Q: The target is a bacterial Swt1-like HEPN domain-containing protein, with this sequence: MPITQSLAGFQASLAQCDSLIANAHRTDAAGANIFPQRDREQITVAAFLNLFIAWEEFIEAAFGDFMMGEATVGGNQPVKFVSPPTRDHSTGMVIHTHRFFDFAHHDNVRKLASLYFQGGYPFEPTLSSITAELQDLKTIRNSCAHMSSSTRRALESLAGRIMAQPQPGIGVYQLLIAVDPRVPGNNTTVYAAYRDKLIAAATSIAQG

The binder is a 66-residue minibinder, starting as: SELDRKIEIFGAAIAGAKRDHKIRFITQFLRDLQEELDEDDDMSDAERDLQRRAMAWLREVLRAAQ

The two are predicted to dock like this:
């Protein structure tokens, strides 16, 4: 799959996630939410999980695109240490390090990229610059899958850092829809702030 | 067999690599595979045996490249 198609597919997935969240929060003429809060919560959390999946799929697709010899949009062909003859061979080599490689684990992706490409290019420069944000996303995602005492504490700690004040008992939904005070203009939700980071990162990887 | 498939996959992938690139790749890949053996408590005995045999083959390819 060409890198420009991989990026476009990621952007389309994120646009669908945005649409889901916007539709879930529609109001009537009086300003009242049309959907109950439980529906808004479930749809928003599902959109976040789809965002996370779309990111994983983009990273996997981009890895395969460059392993097959595609240049970045900027015209630079990553220098490969090996040349698998097909995409299936490339995938098979990745699976060999684990039964299932998780393309959302940024440390693992950086190690993988450095194994196959000189300097981990084009993944390493972008991924190394956003490790904190990728860890934040993993913290949120883990709270979606199974809420435990440890995932709850991690989510609360993250939320406190984002909001610059304690957020006891905050859930994933409340965090994602909150206005992110780190983004000027008071207009950007926490969800939108991380979405924008992932779009910029995917664009940077594709550009080279 | 599954081992034969792994050998075909890696063999085809490294066949055209420069000598220095081949050595670098195999050395690091063996390190990563050993780390997985050491750290993944969920691997079955059969999976561990397969990985050890694949690593033994990779060590022979490394020897031949040096």
């Amino acid at each position: 799959m060409p890198i420009t198609q991989s990026l476009a597919g990621f952007q389309a997935s994120l646009a669908q996630c945005d649409s889901l969240i916007a539709n879930a929060h529609r109001t009537d003429a009086a300003g009242a939410n049309i959907f109950p809060q439980r529906d808004r919560e479930q749809i928003t959390v599902a959109a976040f999980l789809n965002l996370f999946i779309a990111w994983e799929e983009f990273i996997e697709a981009a890895f395969g695109d460059f392993m097959m010899g595609e240049a970045t949009v900027g015209g630079n062909q990553p220098v490969k240490f090996v040349s698998p003859p097909t995409r299936d061979h490339s995938t098979g080599m990745v699976i060999h390090t684990h039964r299932f490689f998780d393309f959302a684990h940024h440390d693992n992706v950086r190690k993988l990229a450095s194994l196959y490409f000189q300097g981990g290019y084009p993944f390493e420069p972008t991924l190394s610059s956003i490790t904190a944000e990728l860890q934040d996303l993993k913290t949120i995602r883990n709270s979606c899958a199974h809420m435990s005492s440890s995932t709850r504490r991690a989510l609360e700690s993250l939320a406190g850092r984002i909001m610059a004040q304690p957020q006891p008992g905050i859930g994933v939904y409340q965090l994602l829809i909150a206005v992110d005070p780190r983004v000027p203009g008071n207009n950007t939700t926490v969800y939108a702030a991380y979405r924008d980071k992932l779009i910029a990162a995917a664009t940077s990887i594709a550009q080279g | 067999s599954e081992l034969d498939r792994k050998i075909e996959i890696f063999g085809a992938a490294i066949a055209g690599a420069k000598r220095d690139h081949k050595i670098r790749f195999i050395t690091q890949f063996l390190r990563d595979l050993q780390e997985e053996l050491d750290e993944d408590d969920d691997m079955s005995d059969a999976e561990r045996d397969l990985q050890r045999r694949a690593m033994a083959w990779l060590r022979e390819v490394l020897r031949a490249a040096q």

Where do they meet?

A: Mainly the binder's first two helices cover a target patch that includes loop residues Val79 to Pro85, helical His89, Met93, His96 and Arg99, and nearby Leu115 and Tyr116. Residues numbered 79 or above here are the target's, and the rest are the binder's. All structures and outcomes come from computation, not experiment.

Q: Each trial is compared with the template, the best design so far. What does K6M do in helix 1?

A: Predicted affinity is much higher. Lys6 hydrogen-bonds to the target's His96, whereas Met6 lies against both His96 and Phe100. An uncharged, flexible chain probably suits these rings better. The binder also shifts: Glu2 takes over from Asp40 in pairing with the target's Arg99, and His21 gains a hydrogen bond to the Lys80 backbone. This becomes the template.

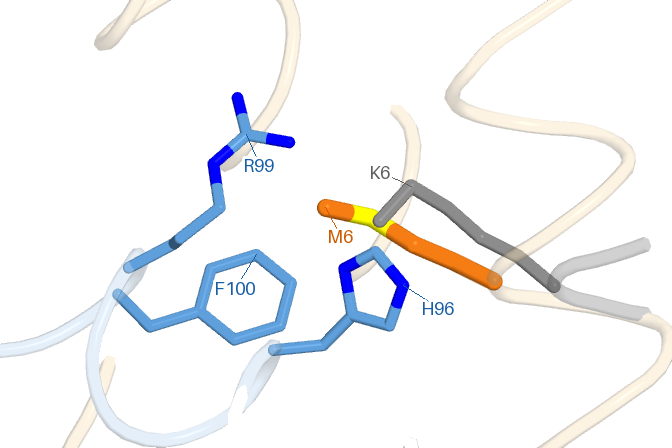
K6M, with the old side chain gray, the new one orange, and target His96, Arg99 and Phe100 blue. Only one of the repeated predictions is pictured each time, with dashes for its possible hydrogen bonds; the text follows the consensus of the predictions, so the two can differ.

Q: What about A13V, further along that helix?

A: The predicted effect is strongly negative. Ala13 nestles against the target's Pro84 and Met93, close enough for a backbone-to-backbone hydrogen bond with Ser83. Valine adds contact with Val82, but that bond disappears and the binder moves. The branched side chain seems too bulky for so close an approach. Ala13 stays.

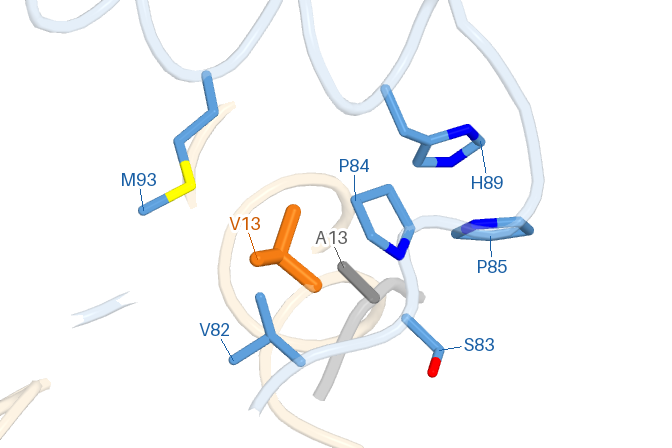
A13V beside target Ser83, Pro84 and Met93.

Q: How does Q51W fare in helix 3?

A: Predicted affinity is lower. Tryptophan touches the target's Phe100, as glutamine does, so the big ring finds no new partner. Meanwhile, binder Phe10 loses His96 and Ala17 loses Val82, suggesting that the bulk disturbs the fit elsewhere. The swap is dropped.

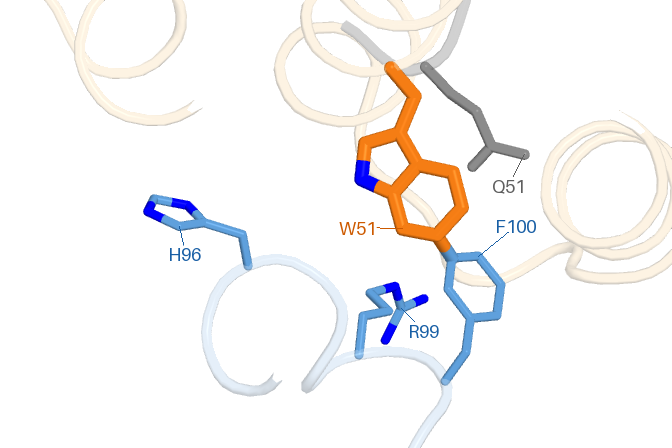
Q51W near target His96, Arg99 and Phe100.

Q: And A17G, in the loop after helix 1?

A: Predicted affinity is about the same. Alanine's methyl rests on the target's Val82, while glycine only grazes Ser83. That small hydrophobic contact appears dispensable, and the template is unchanged.

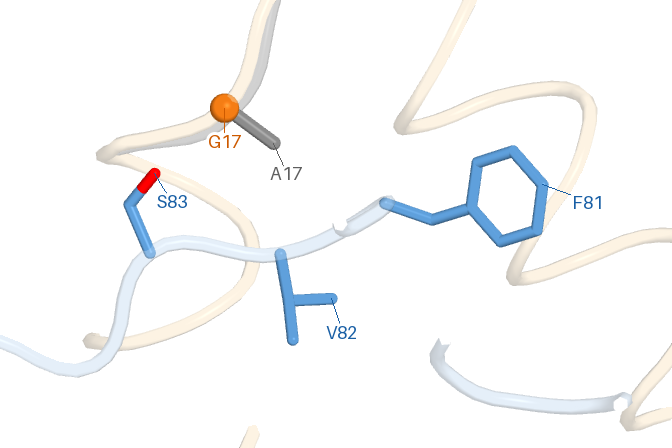
A17G near target Phe81, Val82 and Ser83.

Q: What happens with D32E, Q51W and A65L together?

A: The predicted effect is neutral. In helix 2, Asp32 contacts the target's Phe101 and forms a salt bridge with Lys111, which the longer glutamate merely brushes. Trp51 now reaches His96 and Thr97 as well as Phe100, while position 65 in helix 3 has no lasting target contact either way. Gains and losses may cancel. None is kept.

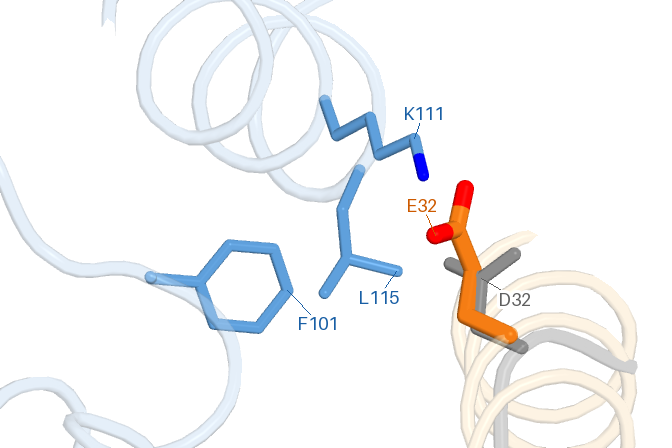
D32E near target Phe101, Lys111 and Leu115.

Q: What does K22Y do in helix 2?

A: Predicted affinity is far lower. Lys22 only skims the target's Phe81, and with tyrosine the binder cannot be placed reliably. A rigid ring might crowd its surroundings, but the contacts do not explain the result. Lys22 remains.

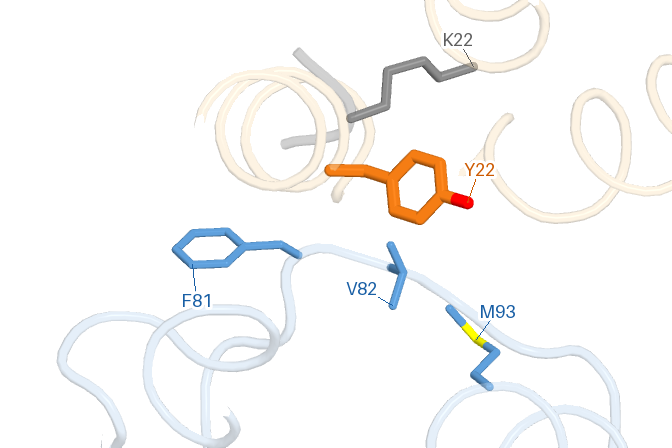
K22Y, with the variant laid onto the earlier design's pose, near target Phe81, Val82 and Met93.

Q: How about D20A, H21G and D32E, all in helix 2?

A: There is no clear change in predicted affinity. Position 20 makes no consistent target contact before or after. Gly21 gives up histidine's hydrogen bond to the Lys80 backbone and most of its contact with Phe81. Glu32 keeps Phe101 but loses Lys111. Those polar links seem expendable in this combination, perhaps offset by binder Ala13 reaching Val82 and Leu50 reaching Arg99. The template stands.

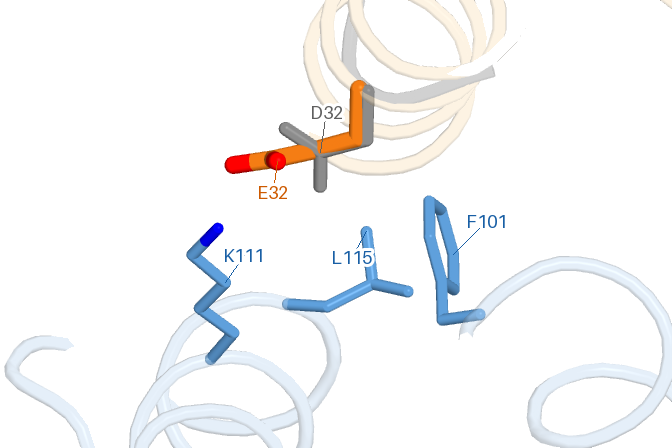
D32E beside target Phe101, Lys111 and Leu115.

Q: What comes of I9T, A17P and D40E?

A: Their predicted effect is very negative, and no dependable binding arrangement emerges. In the template, Ile9 covers the target's His89, Gly92 and Met93, Ala17 touches Val82, and loop residue Asp40 has no stable partner on the target. Threonine would offer less hydrophobic surface, and proline could constrain the loop, but no single swap can be blamed. All are discarded.

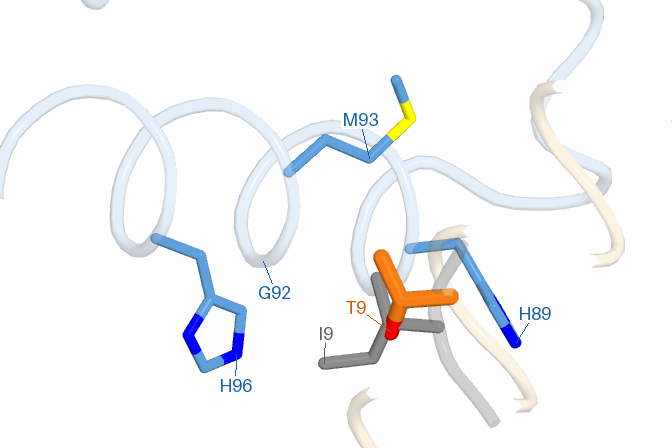
I9T near target His89, Gly92, Met93 and His96.

Q: And A13M with F25L and E36I?

A: Predicted affinity is again much lower, with the binder's placement uncertain. Methionine adds bulk where Ala13 approaches the target's Ser83. In helix 2, leucine replaces a ring that spans Phe81, Val82, Leu115 and Tyr116, and isoleucine replaces a glutamate lying on Phe101. Crowding at position 13 would fit the valine result, though the other swaps may contribute. Nothing carries forward.

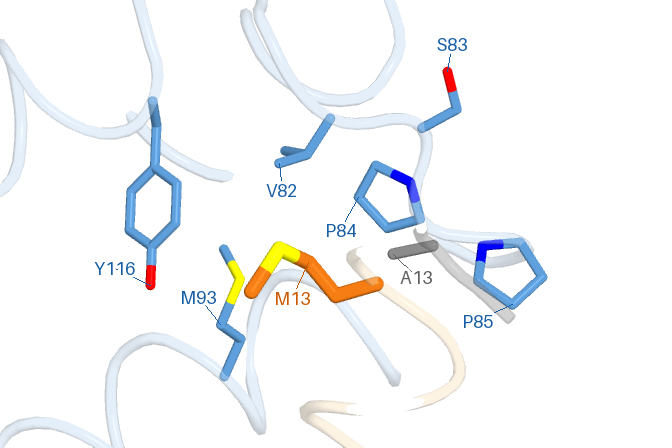
A13M near target Ser83, Pro84 and Met93.

Q: What do R24Y, F25L and E35K do in helix 2?

A: They have a large negative predicted effect. Arg24 lies along the target's Phe81, whereas Tyr24 meets Leu115. Leu25 keeps Leu115 and Tyr116 but no longer reaches Phe81 or Val82. Lys35 forfeits glutamate's salt bridge to Lys111, as expected for like charges. A looser hold on the Phe81 loop is a plausible cause, though the swaps cannot be separated. The set is dropped.

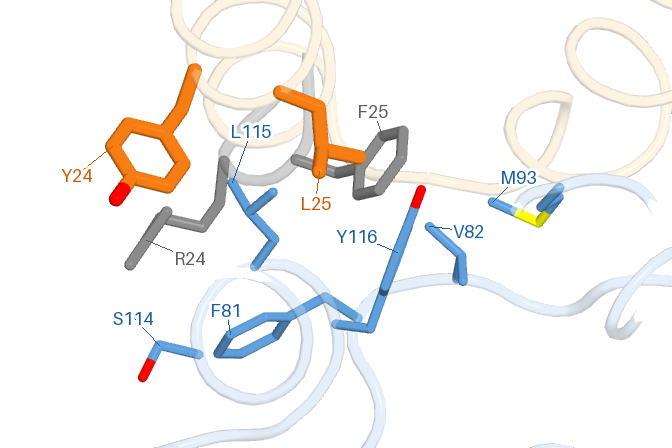
F25L and R24Y near target Phe81, Val82, Leu115 and Tyr116.

Q: What about K22R, F29Y and E36D, in the same helix?

A: The predicted effect is positive. Arg22 skims the target's Phe81 as lysine does, Tyr29 keeps phenylalanine's contacts with Phe101 and Leu115, and Asp36 stays against Phe101. Each swap preserves charge or aromatic character, but the unchanged partners do not explain the gain or single out a swap. All three enter the template.

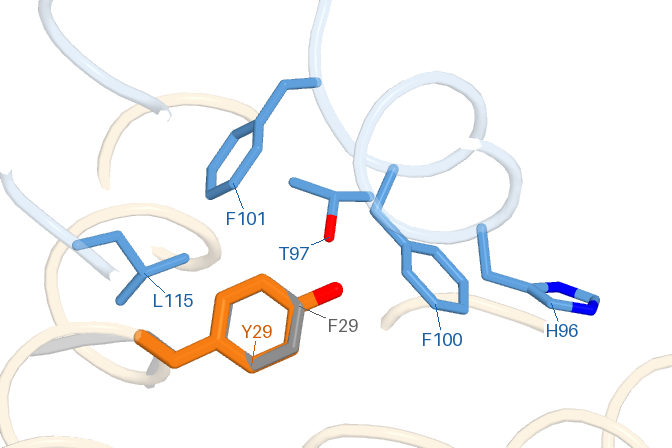
F29Y near target Phe100, Phe101 and Leu115.

Q: What does D32E do alone on this template?

A: It leaves predicted affinity essentially level. Both acids rest against the target's Phe101, so the extra methylene seems to matter little. Asp32 is retained.

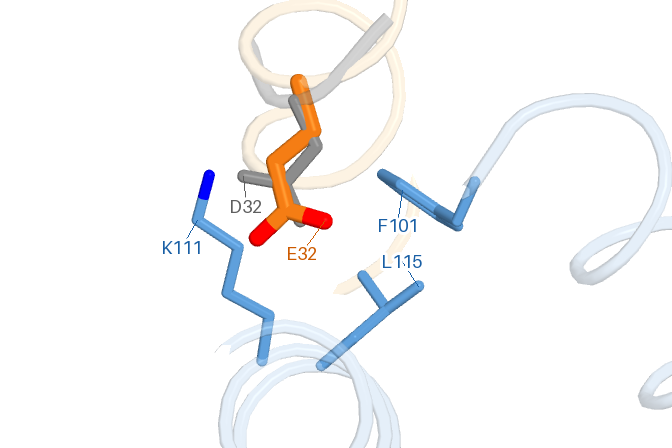
D32E with target Phe101, Lys111 and Leu115.

Q: And Q51W alone on this template?

A: Here predicted affinity is far lower. Gln51 touches the target's Phe100, but tryptophan settles against Arg99 and the binder shifts. Glu2 loses its salt bridge to Arg99, and although Tyr29 gains a hydrogen bond to Tyr116, that does not appear to compensate. Again the ring seems to disturb the fit, and Gln51 stays.

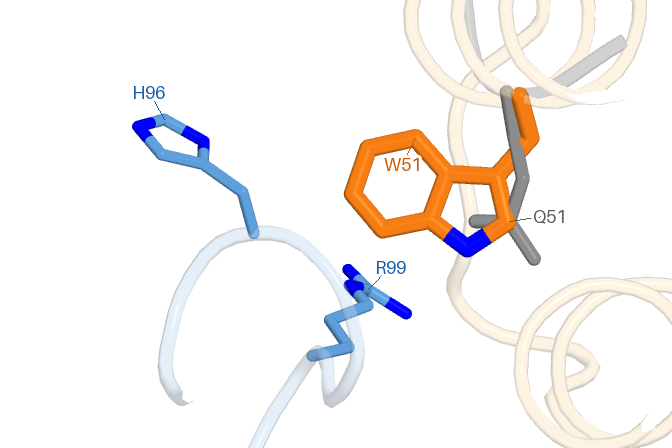
Q51W, with the old binder laid onto the new pose, near target His96 and Arg99.

Q: How does H21V fare?

A: The predicted effect is strongly negative. Valine still touches the target's Phe81 but cannot make histidine's hydrogen bond to the Lys80 backbone. The binder moves, parting Glu2 from Arg99 and Ile9 from Met93. Since glycine lost the same bond in a neutral combination, valine's branched shape, awkward in a helix, may matter more than the bond. His21 is kept.

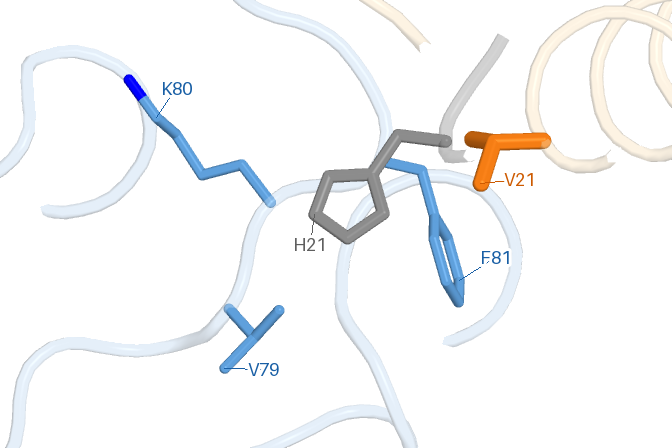
H21V near target Val79, Lys80 and Phe81.

Q: What happens with D36E, Q51W and E60K?

A: Predicted affinity ends up much lower. Position 36 still meets the target's Phe101, position 51 still meets Phe100, and position 60 in helix 3 has no regular target contact. Elsewhere, binder Phe25 loses Phe81 and Glu2 lies less closely against Arg99. Trp51 is a suspect, given its results alone, but this trial does not isolate it. The template holds.

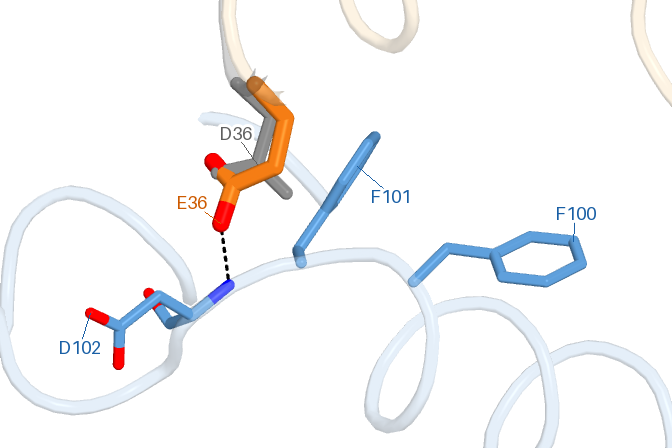
D36E near target Phe100, Phe101 and Asp102.

Q: What about L33F in helix 2?

A: The predicted effect is large and negative. Leu33 fits against the target's Phe100 and Phe101, while phenylalanine leaves both for Thr97. Binder Tyr29 and Asp32 also lose Phe101, so the larger ring probably pries this region apart. Leu33 stays.

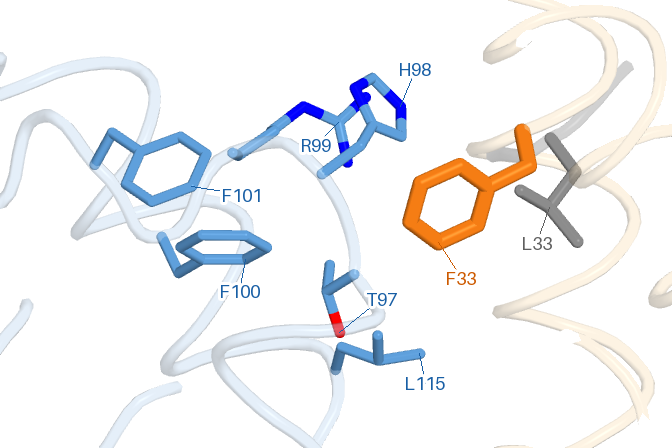
L33F near target Thr97, Phe100 and Phe101.

Q: Which design is best overall?

A: The one carrying K6M, K22R, F29Y and E36D. Its predicted affinity is far higher than the start's, and its interface is modelled with confidence.

Its sequence is: SELDRMIEIFGAAIAGAKRDHRIRFITQYLRDLQEDLDEDDDMSDAERDLQRRAMAWLREVLRAAQ

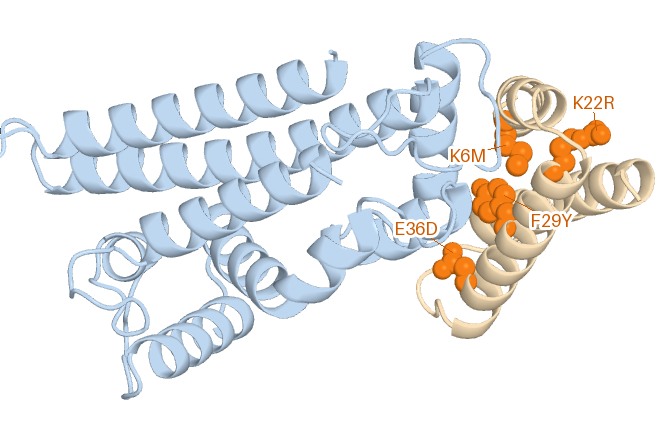
The whole final complex, with the target pale blue, the binder pale orange and side chains that differ from the start as orange spheres.

Q: What does this target want from a binder?

A: The predictions favor a closely fitted, largely hydrophobic face. On helix 1, that means flexible Met6 against the target's His96 and Phe100, nonpolar Ile9 and Phe10 over Met93, and small Ala13 allowing the backbone bond to Ser83.

On helix 2, they favor His21 beside Phe81, aromatic Phe25 bridging Phe81 and Leu115, and aliphatic Leu33 against Phe100 and Phe101. Tyr29 is favored together with Arg22 and Asp36. Support for Ile9 and Phe25 comes from contacts and combined swaps, and for Phe10 from contacts alone. At the edges, acidic Glu2 and Glu35 pair with the target's Arg99 and Lys111.

Glycine at 17 and glutamate at 32 are tolerated. The predictions argue against valine at 13 or 21, tyrosine at 22, phenylalanine at 33 and tryptophan at 51, where added bulk or branching appears to unsettle the fit.